# An antibody Fv against a DUF2247 family protein

An arginine on a helix of the target, a DUF2247 family protein from Actinopolyspora, meets proline, tyrosine and glutamate side chains from CDR-H3 of the starting antibody. Elsewhere in the site, a second arginine faces CDR-H2, and a leucine-rich patch lies under CDR-H1. All structures and outcomes here are computed, with nothing measured in a laboratory.

Target sequence: MKEFQVLRSLGLASWAALRYGLEENWVSFEDVSTYAADVLAEEREDADDRAVRLAVYDFEGKEESLDLCSQLEKMKNENECPGKILKKWILAKLIAIDRNWGDPEEKASELDVNYAMLGYQEEMLLDHQERVNFHSSCNTYGTGHYNEVILSVDMASPLDEARRLINELSEELSVRRDC

Starting design: VH: QVQLVQSGAEVKKPGSSVKVSCKASGGFILIYDISWVRQAPGQGLEWMGWIDPLDGKTNYAQKFQGRVIITADESSNTAYMELNSLKSEDTAVYYCAKISPYYVSSSSYDEVNWIDIWGQGTMVTVSS VL: DIVLTQTPLSLPVSLGDQASISCRSSQSLLLSGGISSLHWYLQKPGQSPKLLIYKASTRFSGVPDRFSGSGSGTDFTLKISRVEAEDLGVYFCSQSLEGPPHTFGAGTKLELK

Co-folded model of the target and the binder:
Amino acid sequence: MKEFQVLRSLGLASWAALRYGLEENWVSFEDVSTYAADVLAEEREDADDRAVRLAVYDFEGKEESLDLCSQLEKMKNENECPGKILKKWILAKLIAIDRNWGDPEEKASELDVNYAMLGYQEEMLLDHQERVNFHSSCNTYGTGHYNEVILSVDMASPLDEARRLINELSEELSVRRDC
Amino acid sequence: QVQLVQSGAEVKKPGSSVKVSCKASGGFILIYDISWVRQAPGQGLEWMGWIDPLDGKTNYAQKFQGRVIITADESSNTAYMELNSLKSEDTAVYYCAKISPYYVSSSSYDEVNWIDIWGQGTMVTVSS
Amino acid sequence: DIVLTQTPLSLPVSLGDQASISCRSSQSLLLSGGISSLHWYLQKPGQSPKLLIYKASTRFSGVPDRFSGSGSGTDFTLKISRVEAEDLGVYFCSQSLEGPPHTFGAGTKLELK
């Protein structure tokens, strides 16, 4: 299951989330086109030319698609906090890992990879307590080593800790609130 | 905390169908395995089926195979159970319930499951 | 097919009594790691069932310590050390050995004498 498709399924997709995913290479141009088509289906009377262009692949590469997404983000006045956007992506990645892999050892390996990849964003966008909560589910620290000192983690089942974080983020992100 | 809120009571005639809704609040229905269980008046609990809404996979009890359809809708955050060709024996309270998985150990990754949250129930009465 | 047999089906008590409810499985419910896939639910009058004990002996959050579960494999027991009025209702055991819970015992009604 694709991570952005998870965001779409949960009703958490936005131009801000799509722009962030484009910047990080977490989304494909198909994801961009599909989301643009979803938006156009909901708002046919006020079709924005930029959304039409994205829907039909009328752009040249990542840089132009990013620019169009950024313009649409501003036009829609999406005022999402960067930390909330990152939490959306963390949730989508955890769900994708939990659902896509049949082998628990592969799931644990994918958790480690995703934690390492997210380490810089966590330092820039999440506060100290939010980082502590995230690390407790993955058993991996962003420097590429396991750090027991940070977490009261049950070492018997790191995948159950990931499921706990999925539930916590789901509770947080299912409640509509402004930044 | 996730809660499951079900649709209201219904009175139905034999041969008709009923569709019971189960809306999640404080979470996303799509990430939960949802079980449906019924209880006839003064009787025990009878499992009907479950759905993995994210994959769309369903599993139905043999007794209800061909009469029950379990679905989930992402946009409304709601699961549904439809029971067709109703008989008086189908008079019961119908529950939706959230299944919680757990890995048995870090070395085996076998799973055990239990129901941790139940909806409030929906009374369906089938009478002539 | 796994059959769960509960005894007794009705258990009259006075408040303050100790109560004991048995659930017997037709097959072993033991998983790896010594985990038994048996769970207990309480249904109070007019309410939906609520999780009481999972994995044979682990109390769910908020369940008083007067409730205890024991047993492994095929024979399981739920005990209430001192019955209170809020404990009255029907107790069900359930198994999940081969996937999501789909087998329930017939229930034990805990009621006042």
């Amino acid at each position: 299951m694709k991570e952005f498709q998870v965001l779409r399924s949960l009703g958490l997709a936005s131009w801000a989330a799509l722009r962030y995913g484009l910047e990080e290479n977490w989304v494909s141009f198909e994801d961009v086109s599909t989301y643009a088509a979803d938006v156009l289906a909901e708002e046919r009377e006020d079709a924005d030319d930029r959304a039409v262009r994205l829907a039909v692949y009328d752009f040249e590469g990542k840089e132009e698609s990013l620019d169009l997404c950024s313009q649409l983000e501003k036009m829609k006045n999406e005022n999402e906090c960067p930390g909330k956007i990152l939490k959306k992506w963390i949730l989508a990645k955890l769900i994708a890992i939990d659902r896509n892999w049949g082998d628990p050892e592969e799931k644990a390996s994918e958790l480690d990879v995703n934690y390492a990849m997210l380490g810089y964003q966590e330092e820039m966008l999440l506060d100290h307590q939010e980082r502590v909560n995230f690390h407790s589910s993955c058993n991996t620290y962003g420097t590429g080593h396991y750090n027991e000192v940070i977490l009261s983690v049950d070492m018997a089942s790191p995948l159950d800790e990931a499921r706990r974080l999925i539930n916590e983020l789901s509770e947080e992100l299912s409640v509509r609130r402004d930044c | 905390q996730v809660q499951l809120v079900q649709s209201g009571a219904e009175v139905k005639k034999p041969g008709s169908s009923v569709k019971v809704s189960c809306k999640a609040s404080g979470g996303f229905i799509l990430i939960y395995d949802i079980s449906w269980v019924r209880q006839a008046p003064g009787q025990g609990l009878e499992w009907m089926g479950w759905i993995d809404p994210l994959d769309g996979k369903t599993n139905y009890a043999q007794k209800f195979q061909g009469r029950v359809i379990i679905t989930a809708d992402e946009s409304s955050n709601t699961a549904y159970m439809e029971l067709n060709s109703l008989k008086s024996e189908d008079t019961a309270v119908y529950y939706c319930a959230k299944i919680s998985p757990y890995y048995v150990s870090s070395s085996s990754y076998d799973e055990v499951n239990w129901i941790d949250i139940w909806g409030q129930g929906t009374m369906v009465t089938v009478s002539s | 097919d796994i059959v769960l047999t509960q005894t007794p089906l009705s258990l009259p008590v006075s408040l303050g009594d100790q109560a004991s409810i048995s659930c017997r499985s037709s097959q072993s419910l033991l998983l790896s790691g010594g985990i038994s896939s048996l769970h207990w639910y309480l249904q109070k009058p007019g309410q939906s069932p609520k999780l009481l004990i999972y994995k044979a002996s682990t109390r769910f959050s908020g369940v008083p310590d007067r409730f205890s579960g024991s047993g492994s494999g095929t024979d399981f027991t739920l005990k209430i050390s001192r019955v209170e009025a809020e404990d009255l209702g029907v107790y069900f055991c359930s198994q999940s050995l081969e996937g999501p819970p789909h087998t329930f015992g017939a229930g034990t009604k805990l009621e006042l004498k």

Binder residues take the prefix H: or L: for the heavy or light chain, and target residues have none. Numbering is sequential along each chain, not by an antibody scheme. Each step edits the running best, initially the starting design.

## The leucine patch and the flanking arginines

Step 1. According to the prediction, the H:F28D + H:L54I + H:P101D variant binds the target far worse than the running best. Beforehand, H:F28 lies against L10, L12, S170, L173 and S174, H:L54 against M1 and R99, and H:P101 against R163. The variant cannot be placed reliably. A carboxylate among leucines is a plausible liability, although the edits are not separated.

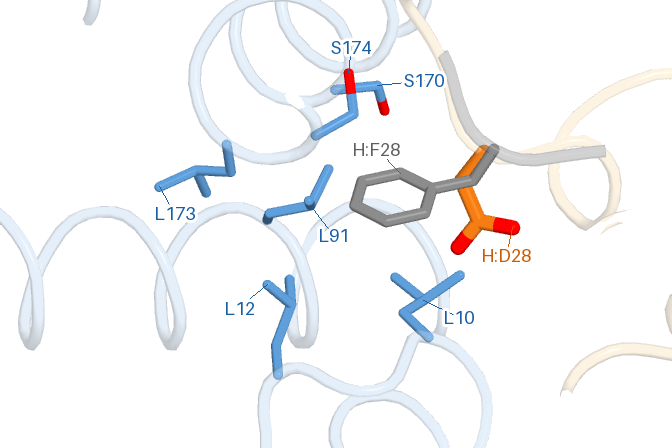
H:F28D overlaid on the earlier pose, with the old side chain gray, the new one orange, and target residues including L10, L12 and L173 blue. These views use one predicted model apiece and draw its polar contacts as dashes; the text counts only contacts that most of the models share.

Step 2. In silico, the affinity of the H:L30N + H:P101S variant improves over the running best. H:L30 rests on S9 and L10, whereas H:N30 hydrogen-bonds to the S9 backbone. H:S101 replaces proline's packing on R163 with a hydrogen bond from its own backbone. H:I31 also gains contact with L10, and framework residue H:E74 bonds to the G11 backbone. The added polar pairing may explain the gain, but neither edit can be credited alone. Both are carried forward.

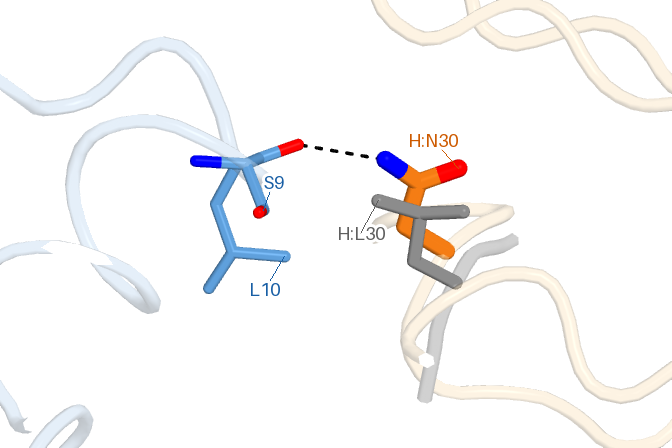
H:L30N beside target residues S9 and L10.

Step 3. In the presence of H:F28I, predicted binding appears greatly diminished. The phenyl ring spanning the leucine patch is removed, and no dependable pose remains. Since isoleucine is also nonpolar, hydrophobicity alone seems insufficient in this background.

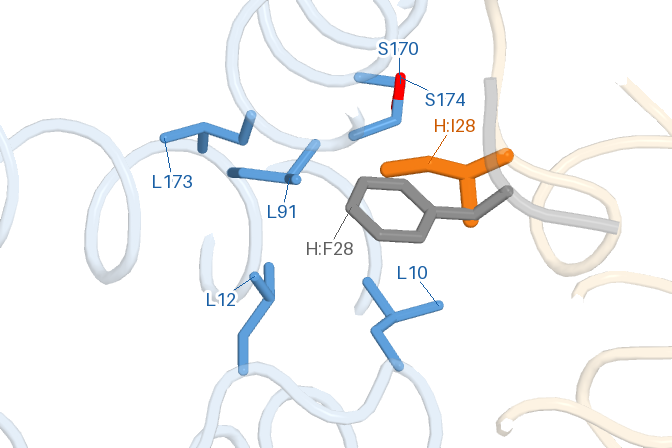
H:F28I on the earlier pose, near L10, L12 and L173.

Step 4. In comparison to the running best, the binder carrying H:F28V + H:S106D + H:E111D shows a large loss of predicted affinity. Originally, H:F28 covers the leucines, H:S106 grazes A156, and H:E111 forms a salt bridge with R163. Valine may cover too little and the shorter acid may miss R163, but the variant's placement is too uncertain to tell.

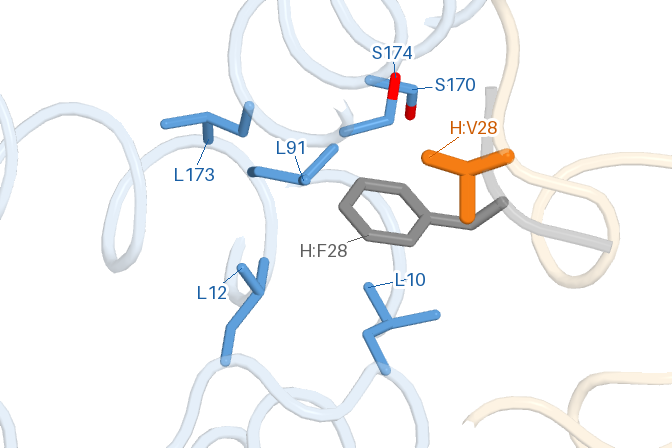
H:F28V superimposed on the earlier pose, with L10, L12 and S170.

Step 5. The H:I31V variant is predicted to bind worse than the running best. Isoleucine touches L10, while valine, one carbon smaller, instead makes a backbone hydrogen bond to R99. H:E74 also loses L10, and H:S106 picks up M155. In this background, the lost packing may outweigh the new contacts.

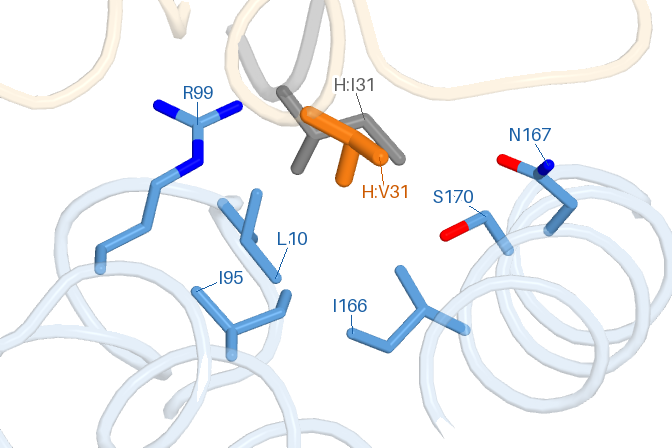
H:I31V among L10, I95, R99 and S170.

Step 6. In silico, the affinity of H:F28Q + H:D52Y + H:S101E declines sharply relative to the running best. The edits replace the ring on the leucine patch, the acid paired with R99, and the serine whose backbone bonds to R163. No credible complex emerges, so the loss could reflect poorer nonpolar packing, altered charge pairing or both.

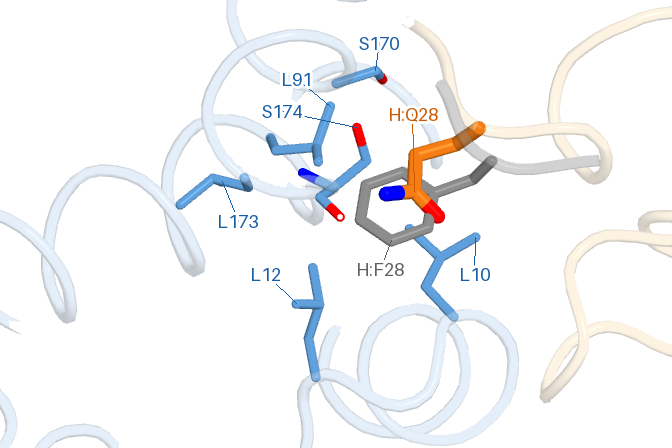
H:F28Q on the earlier pose, facing L10, L12 and L173.

## CDR-H3 and the surface around R99 and P104

Step 7. With H:S105H present, modelled binding appears diminished. Serine brushes A156 and S157, whereas histidine finds no lasting contact. H:S101 also exchanges its backbone hydrogen bond to R163 for a side-chain one. A small residue may suit this edge better, though these modest changes do not clearly explain the loss.

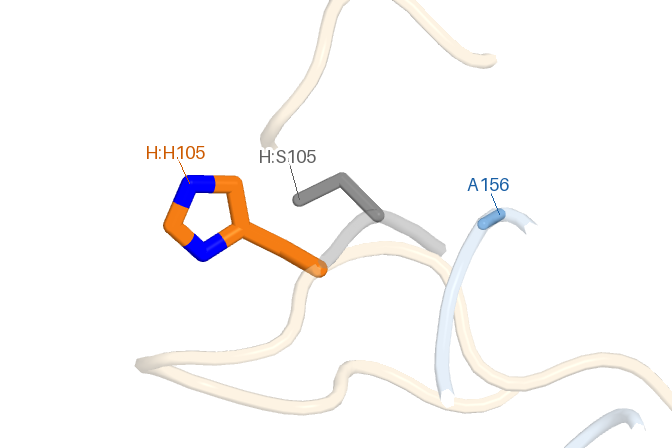
H:S105H near target residue A156.

Step 8. Compared with the running best, the binder carrying H:I31F + H:L54R shows a large loss of computed affinity. Before editing, H:I31 contacts L10, and H:L54 lies against M1 and R99. The new contacts cannot be assigned with confidence. Phenylalanine may crowd its site, and arginine may be repelled by R99, but neither effect is isolated.

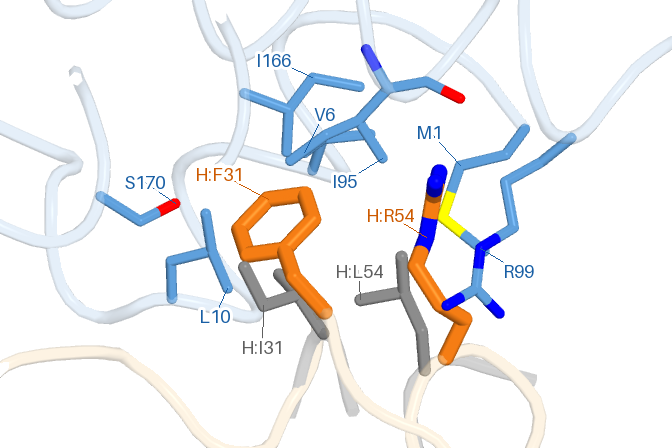
H:I31F + H:L54R overlaid on the earlier pose, with M1, L10, I95 and R99.

Step 9. According to the prediction, the H:Y109L variant binds better than the running best. Tyrosine touches only P104, while leucine settles against G102, D103, P104 and K107, where a target loop enters a helix. H:Y103 also gains a hydrogen bond to D98. The more compact side chain probably lets CDR-H3 fit this junction more closely. The edit is carried forward.

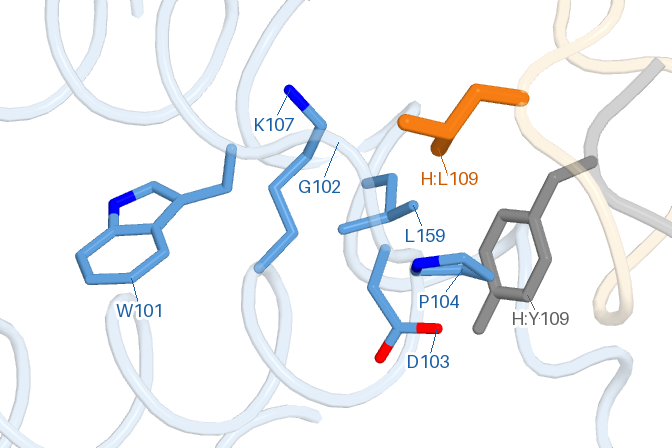
H:Y109L near G102, D103, P104 and K107, with the old binder laid onto the new pose.

Step 10. In silico, the affinity of H:F28I + H:D55L falls far below that of the running best. There, H:F28 still covers the leucine patch, and H:D55 forms a salt bridge with R99 that leucine cannot make. The variant has no trustworthy pose. Because H:F28I alone is very costly in step 3, the contribution of that bridge is unresolved.

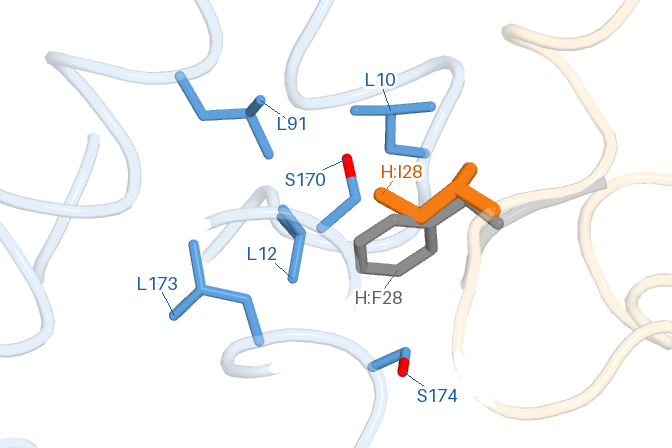
H:F28I placed on the earlier pose, beside L10, L12 and S174.

Step 11. In the presence of H:Y102Q + H:L109Y, predicted binding appears weakened. Glutamine preserves the contact with D160, but the restored tyrosine keeps only D103 and P104, giving up G102 and K107. H:Y103 switches a hydrogen bond from D98 to K107, and the H:Q1 backbone gains one to E171. This largely reverses step 9 and suggests a cost at H:109, although H:Y102Q may contribute.

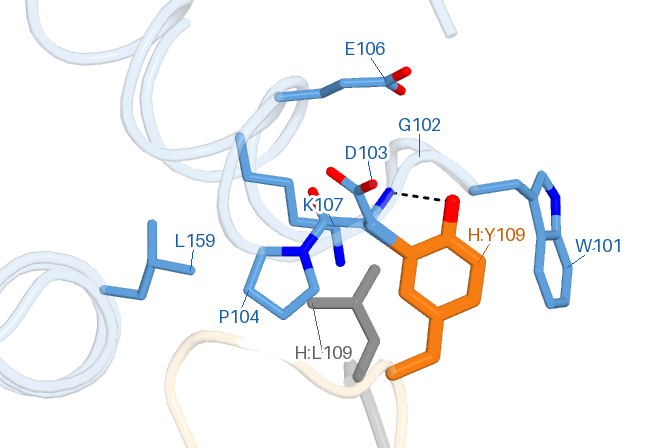
H:L109Y with G102, D103, P104 and K107.

## CDR-H1 and the helix from D160 to S174

Step 12. In comparison to the running best, the binder carrying H:I31V + H:Y102Q shows a loss of predicted affinity. Valine retains the L10 contact this time, while glutamine only skims D160 and R163 in place of tyrosine's firmer contact with D160. Two smaller side chains may leave the interface looser, with neither clearly responsible.

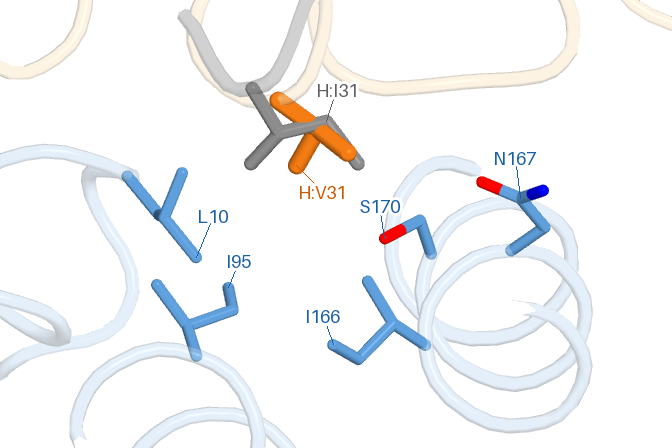
H:I31V near L10, I95, I166 and S170.

Step 13. The H:F28I + H:I31V + H:L109Y variant is predicted to bind far worse than the running best. The edits alter the residues covering the leucine patch and the stretch from G102 to K107, and no reliable arrangement results. Each incoming residue has already fared worse in a single-edit comparison, so any could contribute.

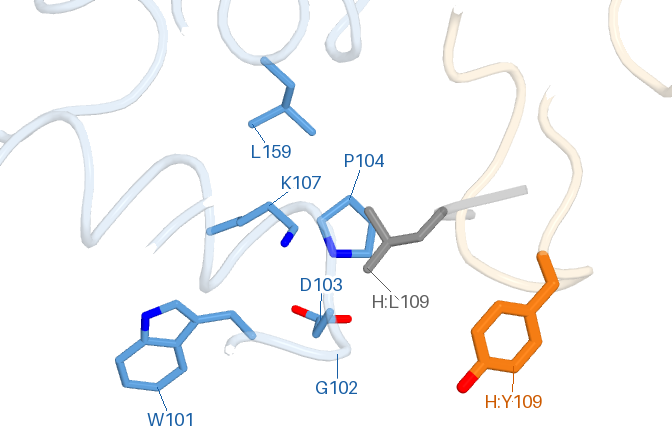
H:L109Y on the earlier pose, near D103, P104 and K107.

Step 14. In silico, the affinity of H:F28W + H:L54E + H:E111Y declines steeply relative to the running best. A bulkier ring replaces phenylalanine on the leucines, an acid replaces leucine against M1 and R99, and the acid paired with R163 is removed. Crowding and lost charge pairing are both plausible, but there is no dependable structure to distinguish them.

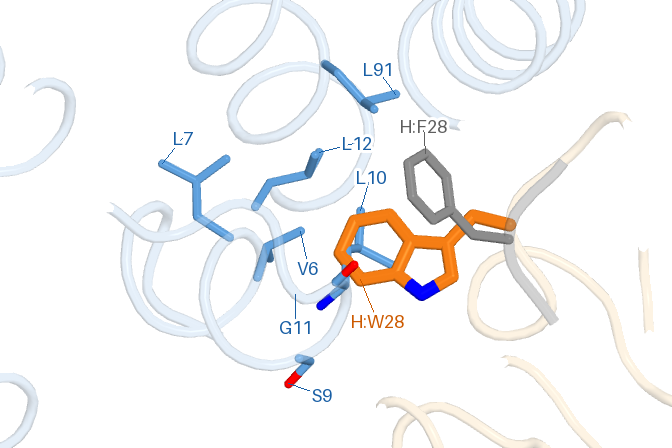
H:F28W overlaid on the earlier pose, with V6, L7, L10 and L12.

Step 15. With H:F28I alone, now in the background containing H:L109, modelled binding again appears greatly diminished. The ring's contacts with the leucines, S170 and S174 give way to an uncertain pose. The gain in CDR-H3 from step 9 is apparently not enough to accommodate this edit.

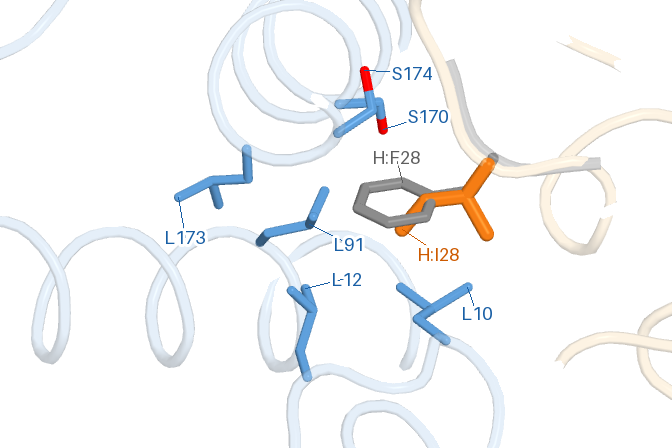
H:F28I on the earlier pose, among L10, L12, S170 and L173.

Step 16. Compared with the running best, the binder carrying H:F28I + H:I31V + H:Y102Q shows a gain in predicted affinity. H:I28 keeps phenylalanine's contacts with L10, L12, L173 and S174, and its backbone now hydrogen-bonds to S170. H:V31 touches S170 as well as L10, and H:Q102 stays against D160. In addition, H:Y32 gains a hydrogen bond to S170, and H:L54 reaches L10.

The components of this set both lose when tried separately, in steps 12 and 15. One interpretation is that the smaller side chains together let CDR-H1 reseat around S170, although the contacts do not reveal the role of H:Q102. All three edits are carried forward.

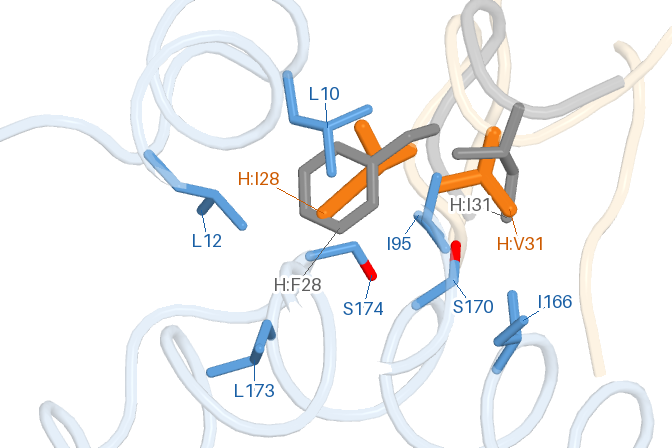
H:F28I + H:I31V with L10, L12, S170, L173 and S174.

Step 17. According to the prediction, the H:V31Y variant binds far worse than the running best. Valine sits against L10 and S170, whereas the tyrosine variant cannot be positioned with confidence. The space probably does not admit an aromatic ring, which also fits the loss of the variant containing H:I31F in step 8.

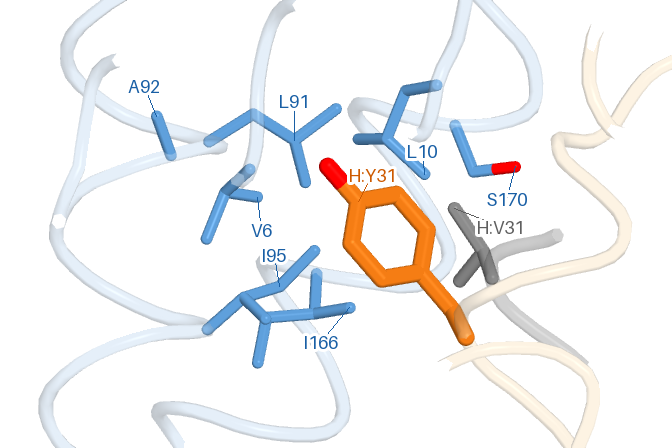
H:V31Y on the earlier pose, near L10, I95, I166 and S170.

## The interface as a whole

The overall best design comes from step 16 and carries H:F28I + H:L30N + H:I31V + H:P101S + H:Y102Q + H:Y109L. It is predicted to bind far better than the starting design, through a confidently modelled interface formed by the heavy chain.

Final design: VH: QVQLVQSGAEVKKPGSSVKVSCKASGGIINVYDISWVRQAPGQGLEWMGWIDPLDGKTNYAQKFQGRVIITADESSNTAYMELNSLKSEDTAVYYCAKISSQYVSSSSLDEVNWIDIWGQGTMVTVSS VL: DIVLTQTPLSLPVSLGDQASISCRSSQSLLLSGGISSLHWYLQKPGQSPKLLIYKASTRFSGVPDRFSGSGSGTDFTLKISRVEAEDLGVYFCSQSLEGPPHTFGAGTKLELK

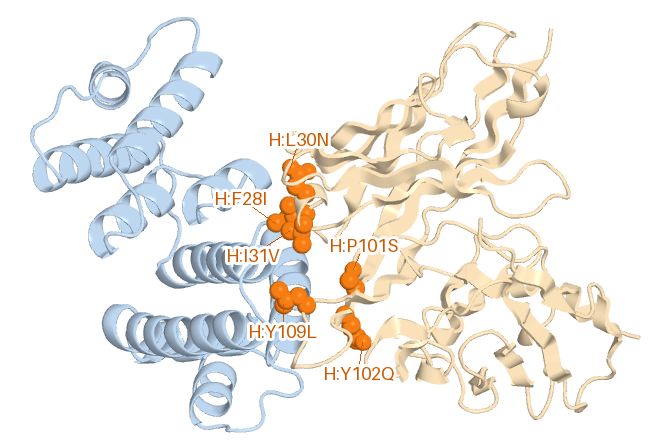
The final complex, with the target pale blue, the binder pale orange, and side chains that differ from the start as orange spheres.

At the leucine patch, the predictions favor closely fitted nonpolar side chains at H:28 and H:31. Phenylalanine with isoleucine serves, and isoleucine with valine does better, but only in the design that also has H:Q102 and H:L109. Hydrogen bonds border this patch, from H:N30 to the S9 backbone, H:Y32 to S170, and the H:G27 backbone to S174. The support for H:N30 is shared with H:S101.

Across the rest of the site, the favored design pairs the arginines with acids: H:D52 and H:D55 with R99, beside the nonpolar H:L54, and H:E111 with R163. These residues are edited only in combination, so their individual importance is unknown. H:Y103, never edited, lies along L159 and D160 and hydrogen-bonds to D98 and R163. Near P104, leucine is preferred to tyrosine at H:109.

The predictions argue against aromatic rings at H:31, histidine at H:105, and combinations that put polar residues at H:28 or remove the paired acids. They also disfavor swapping H:F28 for isoleucine on its own, so that position is best chosen together with H:31 and H:102.